Editing an antibody Fv against an ATP-cone domain

The target is an ATP-cone domain-containing protein from the Patescibacteria group, and its sequence here may cover just one domain: MYKVEKKDGTLEDFDRGKIINGAARAGASPEEAEKIADAIETWLPTAAKDNVVNSMVIRTKGLEVFRSLNPEAAAKFESYKKPEA

The starting antibody Fv has a heavy chain (HC) and a light chain (LC), each numbered sequentially: VH: DVQLQESGPSLVKPSQTLSLTCSVTGDSIRDFSWSWIRKFPGNRLEYMGFVNFEGESYYNPSLKSRISITRDTSKNQYYLDLNSVTTEDTATYYCANRMLRYWGQGTLVTVSA VL: DIVLTQSPATLSVTPGNSVSLSCRASQSVSDKLHWYQQKSHESPRLLIKYASERESGIPSRFSGSGSGTDFTLSINSVETEDFGMYFCQQSQSHPLTFGGGTKLEIK

The two are predicted to dock like this:
């Protein structure tokens, strides 16, 4: 199970639902939100060390995928303070 | 394979600043968090704090304004500064990753007049 | 700060026998309790993470159990290389804290 390291050092379980909810709030369609979450999950094994990945790297990856799918919603997401998974 | 090595003086006088370096090899420090821990005579361990993957530092409240932990990603090193030391700061100092899985060998620092 | 109380302070055992070491937390740490071994002049070595997960390379004679406030490290059939200090450590809240340790020594 992958863990997400937050800036303050706390570890949380990776939760694809947080990614989906954050994308939806920014205006992503349900299909787009699922694709973003899928891309992050597929990529996690390459980014994690000891099953831990930091929240900044997840956000960067998510935003990259979001921009390719829905630039307008991604811009809203980027201006919006936090969706960190 | 990640390896950590502490370096710095083994003797520091009271009221001075204790400064240590942790050199990390085998991986970049940039995307991870890095800790300092000390072990007092009598086997008591104290977590001192860490510097996170954005260079922000979090400290044990017991050390508050006396402690600074910083990093230099270009040298792959991170640092401990402990100000205004007393003999109670005599301890073996360890660097370690945030998850406390990889540890340096430790360096004994004695605070004595 | 979360206080971790380890007992006994010293545990004398004949090689081949089994032992259990206790760690009690002053408040719940969920499963975020980890066990370390430290031999003389060595750095701490992670044995068990998240109460019961054995670290890679740790012999199967080491096991951990518990959750919340009461945790146990068990060493089945102690070997001569097992003597040394054992510490528990919690990662539920900052600052991270360690127990006072249990010294495992030859009887």
């Amino acid at each position: 199970m992958y863990k997400v390291e937050k800036k303050d050092g706390t570890l949380e379980d990776f939760d694809r639902g947080k990614i989906i909810n954050g994308a939806a709030r920014a205006g992503a369609s349900p299909e787009e939100a699922e694709k973003i979450a899928d891309a992050i999950e597929t990529w996690l094994p390459t980014a994690a060390k000891d099953n831990v990945v930091n929240s900044m790297v997840i956000r960067t990856k998510g935003l990259e995928v979001f921009r390719s799918l829905n630039p307008e919603a991604a811009a809203k997401f980027e201006s919006y303070k936090k969706p960190e998974a | 394979d990640v390896q950590l090595q502490e370096s710095g003086p083994s003797l520091v006088k009271p009221s001075q600043t204790l400064s240590l370096t942790c050199s990390v090899t085998g991986d970049s420090i940039r995307d991870f968090s890095w800790s300092w821990i000390r072990k007092f005579p009598g086997n008591r361990l104290e977590y001192m704090g860490f510097v996170n993957f954005e260079g922000e530092s979090y400290y044990n409240p017991s050390l508050k304004s006396r402690i600074s932990i910083t990093r230099d990603t270009s040298k792959n090193q991170y640092y401990l500064d402990l100000n205004s030391v007393t003999t109670e700061d005599t301890a073996t100092y360890y660097c370690a990753n945030r998850m406390l899985r990889y540890w340096g060998q430790g360096t004994l620092v004695t605070v004595s007049a | 700060d979360i206080v971790l109380t380890q007992s006994p302070a010293t545990l004398s055992v004949t090689p081949g026998n089994s032992v259990s070491l206790s760690c009690r937390a002053s408040q719940s740490v969920s499963d975020k309790l980890h066990w370390y071994q430290q031999k003389s002049h060595e750095s701490p070595r992670l044995l068990i993470k998240y109460a019961s997960e054995r670290e890679s390379g740790i012999p199967s004679r080491f096991s951990g159990s518990g959750s919340g406030t009461d945790f146990t490290l068990s060493i089945n059939s102690v070997e001569t290389e097992d003597f040394g200090m054992y510490f528990c450590q919690q990662s539920q809240s900052h600052p991270l804290t360690f127990g006072g340790g249990t010294k495992l020594e030859i009887k």

Nothing here has been measured, and every structure and outcome is a prediction.

For HC Asp31Ser + Phe32Lys, the model expects binding to fall relative to the starting design. These edits make the CDR-H1 loop more positive and remove an aromatic ring. Neither design is placed reliably on the target, so contacts cannot explain the drop. The starting design remains the running best.

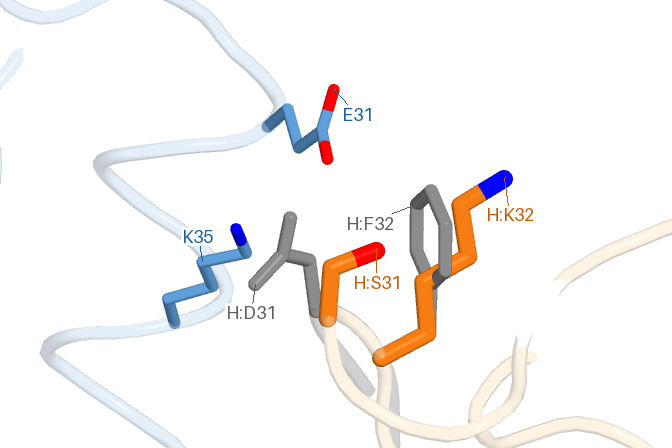
HC Asp31Ser + Phe32Lys is shown with the old binder laid onto the new pose, old side chains in gray, new ones in orange, and target Glu31 and Lys35 in blue. In every panel, a dashed line is a polar contact in that particular model; some don't hold up in repeat predictions, and the text doesn't count them.

If I had to sum up the prediction for HC Phe53Thr in a word, it'd be worse. A large aromatic side chain in CDR-H2 becomes a small polar one, which may take away useful packing surface. With no dependable pose before or after, that is only a guess, and HC Phe53 stays.

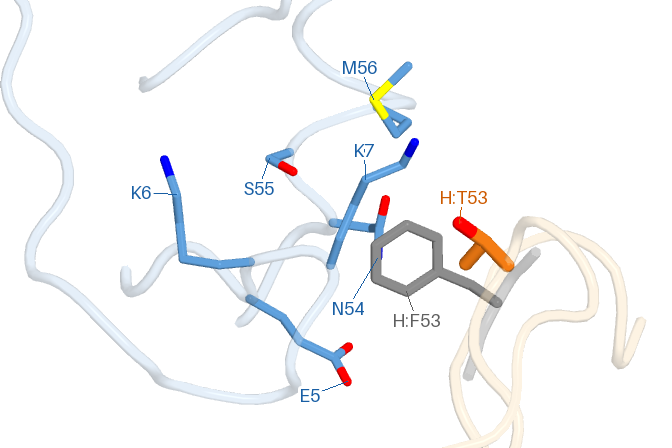
HC Phe53Thr is shown with target Glu5, Lys6, Lys7, Asn54, Ser55 and Met56.

According to the prediction, the HC Met99Ile + Arg101Lys variant binds the target better than the running best. It also settles into a credible pose, with both new CDR-H3 residues against target Asp50. HC Ile99 offers a branched hydrophobic surface, while HC Lys101 lies against the aspartate and forms a salt bridge with it. That charge pair plausibly helps anchor the loop, although this variant cannot separate the two edits. Both are carried forward in the new running best.

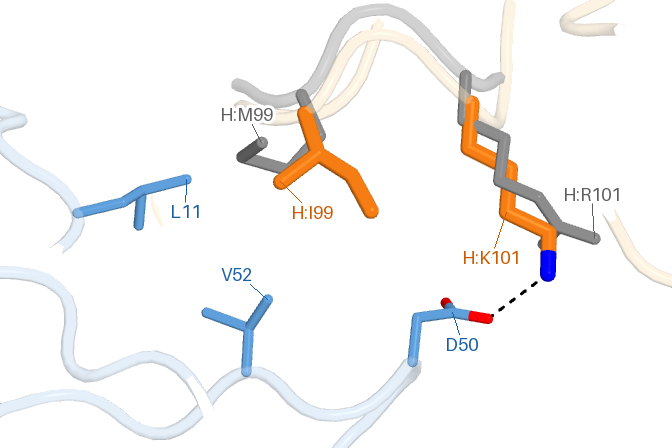
HC Met99Ile + Arg101Lys is shown with target Leu11, Asp50 and Val52.

What HC Asn52Lys + Phe53Tyr does, basically, is reduce predicted binding sharply. In the running best, HC Asn52 hydrogen-bonds to the backbone of target Lys7, and HC Phe53 nestles among target Glu5, Lys6, Lys7, Asn54 and Met56. The variant has no trustworthy pose. A long positive side chain beside target Lys7 could be repelled, and the tyrosine hydroxyl may not fit, but either edit could be responsible. Neither is kept.

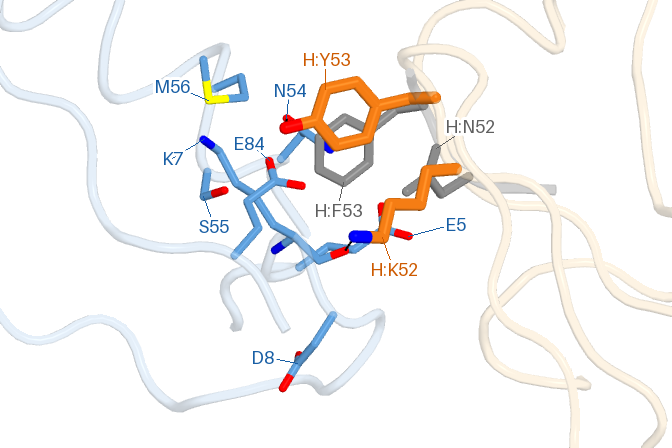
HC Asn52Lys + Phe53Tyr is shown with target residues including Glu5, Lys7, Asp8, Asn54 and Met56.

For HC Asp27Glu + Arg98Trp, the model expects binding to fall steeply. Before the edits, HC Asp27 in CDR-H1 forms a salt bridge with target Lys49. HC Arg98 in CDR-H3 forms another with target Glu5, touches target Leu11 and hydrogen-bonds to the backbone of target Gly9. Afterward, the binder's placement is uncertain. Glutamate preserves the charge whereas tryptophan swaps it for bulk, so I suspect the second edit more, without proof. Both are dropped.

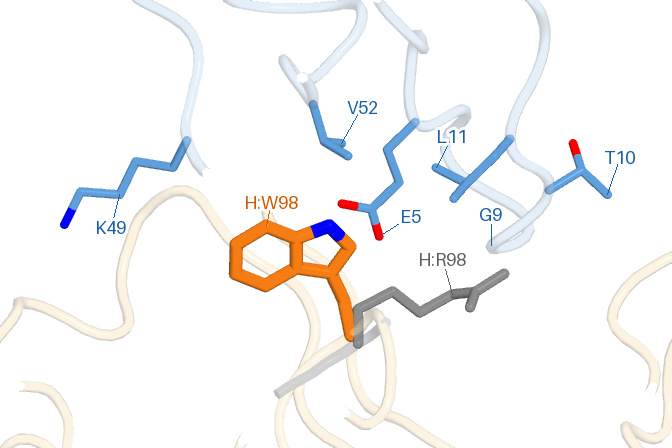
HC Arg98Trp is shown with target Glu5, Gly9, Thr10, Leu11, Lys49 and Val52.

Summed up briefly, the prediction for HC Phe53Leu + Tyr102Leu is far worse. One edit removes the ring lying between target Lys7, Met56 and their neighbors. The other removes a CDR-H3 tyrosine that rests against target Asp50 and hydrogen-bonds to it. Leucine is hydrophobic but has neither a flat face nor a hydroxyl, which may be why no reliable pose emerges. The running best keeps both rings.

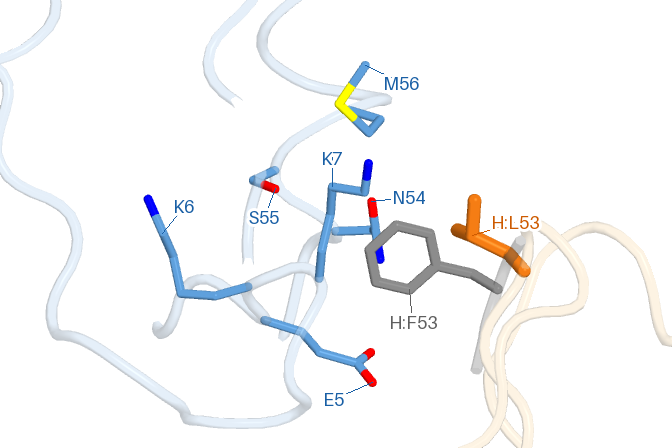
HC Phe53Leu is shown with target Glu5, Lys6, Lys7, Asn54, Ser55 and Met56.

The HC Phe32Thr + Ser33Gly variant is predicted to bind better than the running best. Previously, HC Phe32 leans on target Lys49 and HC Ser33 hydrogen-bonds to target Glu5. Now HC Thr32 and the backbone of HC Gly33 both hydrogen-bond to that glutamate. Elsewhere, HC Asn52 gains packing against target Lys7, while HC Arg98 loses its salt bridge to target Glu5. Smaller residues may let CDR-H1 fit more closely around the carboxylate. The pair shares the credit and is carried forward.

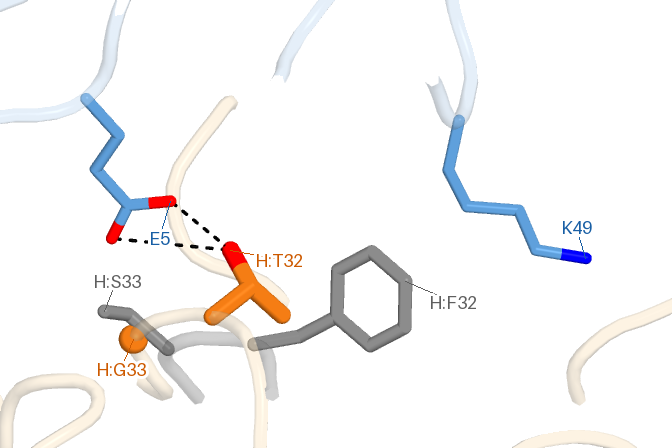
HC Phe32Thr + Ser33Gly is shown with target Glu5 and Lys49.

What HC Lys101Arg does is reduce predicted binding. This return to the starting residue keeps the salt bridge with target Asp50 but loses the packing against it. An unfavorable approach between LC Glu55 and that aspartate also disappears, without rescuing the variant. Charge alone therefore seems insufficient, and lysine's slimmer tip may fit better than arginine's broad guanidinium group. HC Lys101 stays.

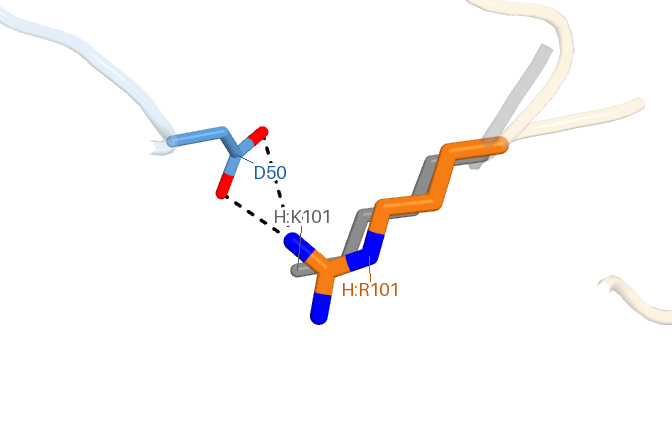
HC Lys101Arg is shown with target Asp50.

For LC His94Ser, the model expects binding to rise. The histidine, in CDR-L3, hydrogen-bonds to the backbone of target Asp8, whereas the serine makes no consistent contact with the target. The contacts do not explain the gain, though a smaller residue might ease crowding beside this target loop. The variant becomes the running best.

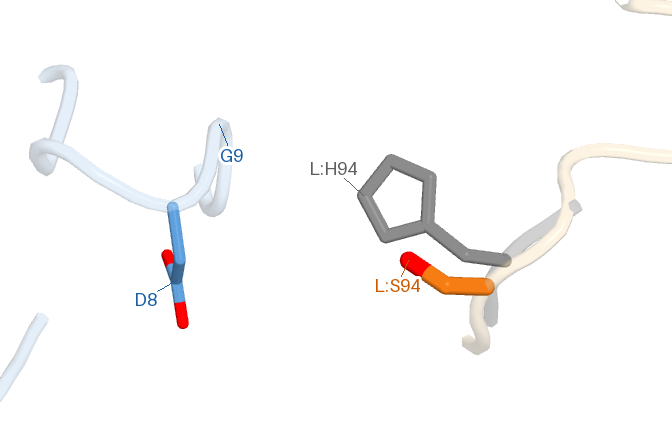
LC His94Ser is shown with target Asp8 and Gly9.

My summary of HC Phe50Arg + Tyr102Leu is that predicted binding is much worse. HC Phe50 in CDR-H2 covers target Asp8 and Gly9, but arginine retains only the glycine contact and makes no salt bridge with the aspartate. HC Leu102 loses the tyrosine's faint contact with target Asp50. Packing also disappears between HC Asp27 and target Lys49, and between HC Arg98 and target Gly9, suggesting a wider disturbance. The running best is unchanged.

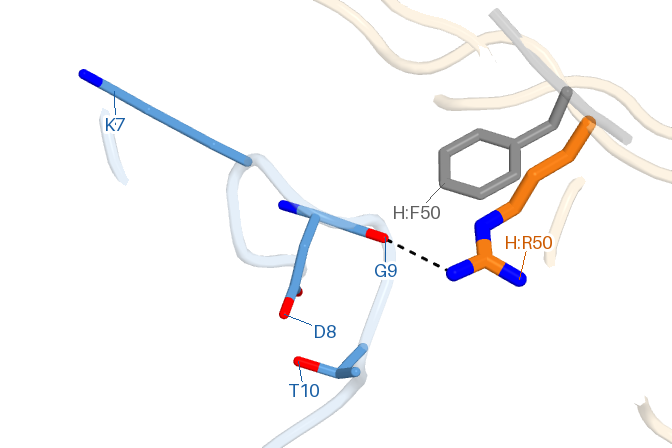
HC Phe50Arg is shown with target Lys7, Asp8, Gly9 and Thr10.

According to the prediction, HC Thr32Asp + Tyr102Phe binds far worse than the running best. HC Thr32 hydrogen-bonds to target Glu5, so an aspartate there would probably set one negative charge against another. Phenylalanine strips the hydroxyl from a tyrosine that only grazes target Asp50. Repulsion is the more obvious suspect, but the edits come together and leave no dependable pose to inspect. Neither goes forward.

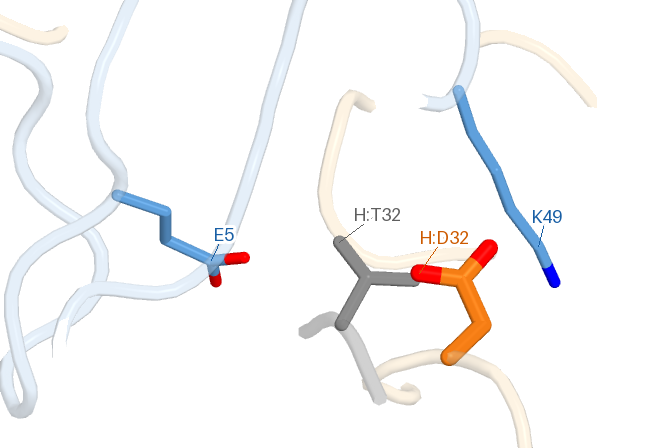
HC Thr32Asp is shown with target Glu5 and Lys49.

The basic effect of HC Thr32Pro + Phe50Ile is a large reduction in modelled binding. Proline cannot donate a hydrogen bond and merely brushes target Glu5. Isoleucine replaces the ring's packing against target Asp8 and Gly9 with glancing contacts there and at target Glu5. HC Arg98 regains its salt bridge to that glutamate and adds packing and a backbone hydrogen bond at target Val52. However, HC Asp27 and HC Glu54 lose their packing against target Lys49 and Lys7, respectively, and the HC Asp31 backbone loses its hydrogen bond to target Asn54. The gains in CDR-H3 apparently cannot repay the losses in the other heavy-chain loops, and both edits are dropped.

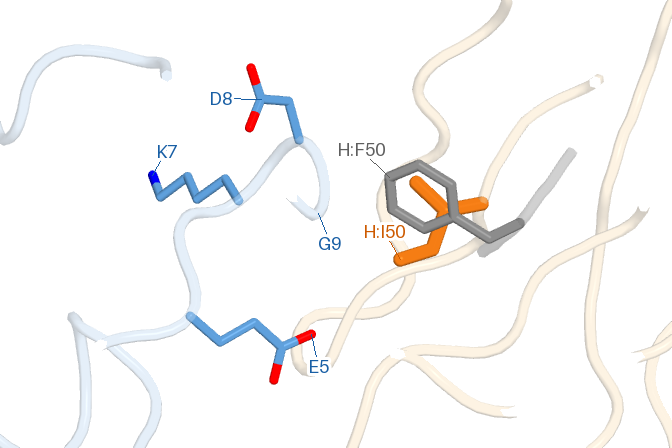
HC Phe50Ile is shown with target Glu5, Lys7, Asp8 and Gly9.

For HC Glu54Leu, the model expects binding to hold about steady. The CDR-H2 glutamate lies along target Lys7 and forms a salt bridge with it. Leucine gives up the charge pair but touches both that lysine and target Met56, so hydrophobic contact seems roughly to compensate. With no clear gain, the running best keeps HC Glu54.

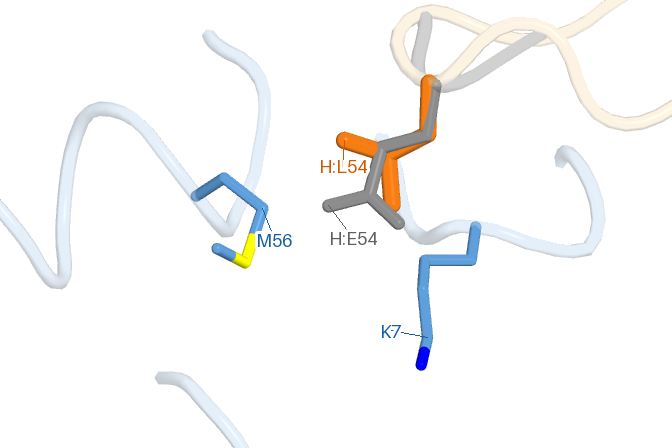
HC Glu54Leu is shown with target Lys7 and Met56.

In a word, the prediction for HC Thr32Arg is worse. Arginine gives up the hydrogen bond to target Glu5 and lies against target Lys49, as the original phenylalanine does. Added packing of HC Ile99 against target Val52, and of HC Tyr102 against target Asp50, does not make up the difference. Because this edit comes alone, it is firmer evidence that a small hydrogen-bond donor suits the position. HC Thr32 stays.

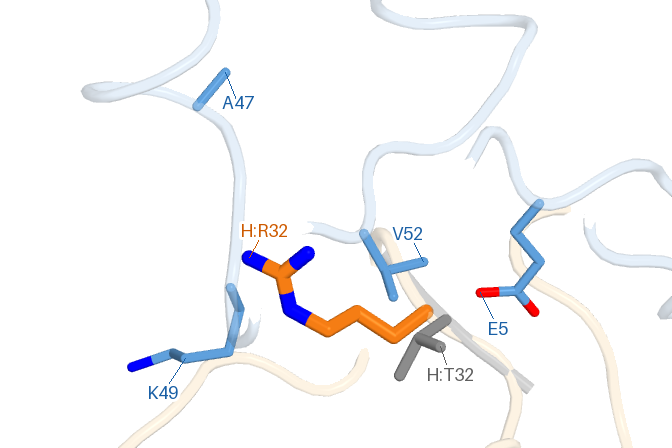
HC Thr32Arg is shown with target Glu5, Ala47, Lys49 and Val52.

The HC Gly33Arg + Asn52Asp variant is computed to bind much worse than the running best. The glycine's backbone bonds to target Glu5, and the asparagine touches target Lys7 and bonds to its backbone. After the edits, the model cannot settle on a pose. Arginine may be too large for the glycine's place, and aspartate lacks the amide with which asparagine can donate a hydrogen bond. Either could matter, and neither is kept.

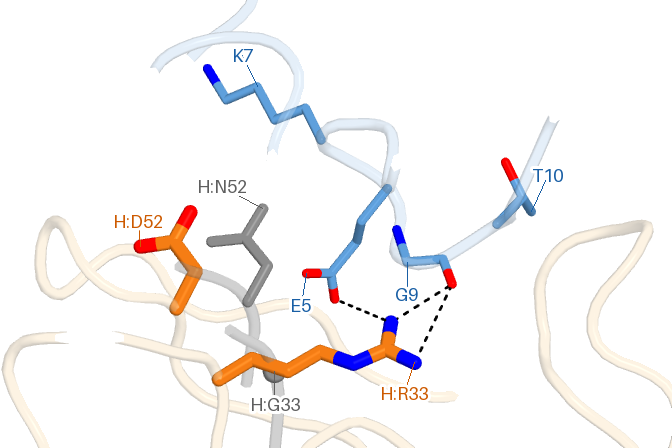
HC Gly33Arg + Asn52Asp is shown with target Glu5, Lys7, Gly9 and Thr10.

What HC Tyr58His + Arg98Pro does is greatly reduce predicted binding. In CDR-H2, histidine hydrogen-bonds to the backbone of target Lys7 but loses the tyrosine's packing against target Lys7 and Asp8. In CDR-H3, proline still touches target Glu5 but loses the arginine's packing and hydrogen bond at target Gly9. Both edits thus remove contacts with the same target loop, a plausible cause of the drop. The running best stands.

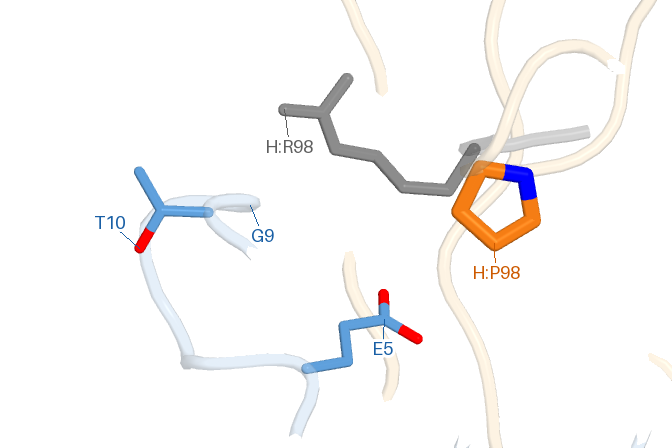
HC Arg98Pro is shown with target Glu5, Gly9 and Thr10.

For HC Ile99Met + Lys101Arg, the model expects binding to fall. This pair restores the starting CDR-H3. Methionine rests against target Leu11, whereas isoleucine only skims target Leu11, Asp50 and Val52. Arginine again keeps the salt bridge to target Asp50 without the packing. HC Tyr58 gains a hydrogen bond to the backbone of target Lys7, and LC Glu55 is no longer close to target Asp50, but these changes do not suffice. Since HC Lys101Arg also loses alone, we learn little about HC position 99. Both edits are set aside.

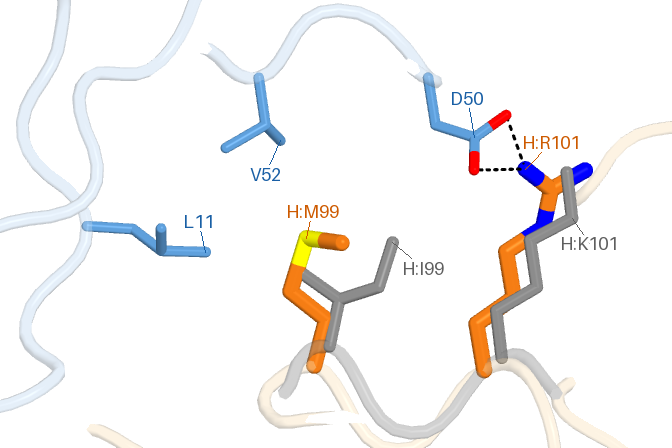
HC Ile99Met + Lys101Arg is shown with target Leu11, Asp50 and Val52.

If I had to sum up the prediction for LC Pro95Ile in a word, it'd be better. Neither residue makes lasting contact with the target, so the effect is probably indirect. Neighboring LC Ser94 now hydrogen-bonds to the backbone of target Asp8, and the like charges of LC Glu55 and target Asp50 are no longer close. Removing proline's backbone constraint may let CDR-L3 position the serine more favorably. The edit is kept.

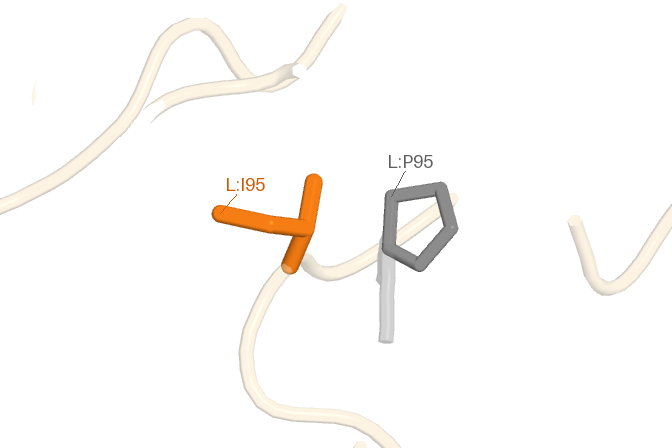
LC Pro95Ile is shown with no target residue near enough to draw.

That variant is the overall best and is predicted to bind far better than the starting design, with a confidently modelled interface. It combines HC Phe32Thr + Ser33Gly + Met99Ile + Arg101Lys with LC His94Ser + Pro95Ile.

Its sequence is: VH: DVQLQESGPSLVKPSQTLSLTCSVTGDSIRDTGWSWIRKFPGNRLEYMGFVNFEGESYYNPSLKSRISITRDTSKNQYYLDLNSVTTEDTATYYCANRILKYWGQGTLVTVSA VL: DIVLTQSPATLSVTPGNSVSLSCRASQSVSDKLHWYQQKSHESPRLLIKYASERESGIPSRFSGSGSGTDFTLSINSVETEDFGMYFCQQSQSSILTFGGGTKLEIK

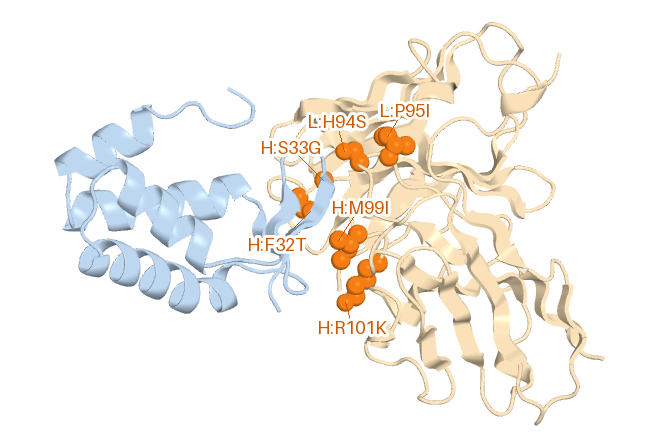
The whole final complex is shown with the target in pale blue, the binder in pale orange, and side chains that differ from the start as orange spheres.

The predictions favor a binder that works mainly through its heavy chain and meets target Glu5 with small hydrogen-bond donors, here HC Thr32 and the backbone of HC Gly33. At target Asp50 they favor HC Lys101, which combines charge with packing, supported by a hydrogen bond from HC Tyr102. The acidic HC Asp27 pairs with target Lys49, and the HC Asp31 backbone bonds to target Asn54.

Around the target loop from Lys7 to Gly9, the favored design uses aromatic surfaces at HC Phe50, Phe53 and Tyr58, with hydrogen bonds to the target backbone from HC Asn52, Tyr58 and Arg98. Most of these positions are changed only in pairs, so their individual importance is less certain. HC position 54 accepts either glutamate or leucine. In the light chain, LC Tyr50 rests against target Lys3, and the predictions prefer a small polar LC Ser94 at target Asp8, followed by isoleucine in place of proline.

The predictions argue most directly against arginine at HC positions 32 and 101 and threonine at HC position 53. Paired edits also caution against an acid or proline at HC position 32, bulk at HC position 33, a charge at HC position 52, and replacing HC Arg98 or the CDR-H2 aromatic residues. Although this site is rich in charged residues, the modelled preference is for side chains that fit it closely as well as complement its charges.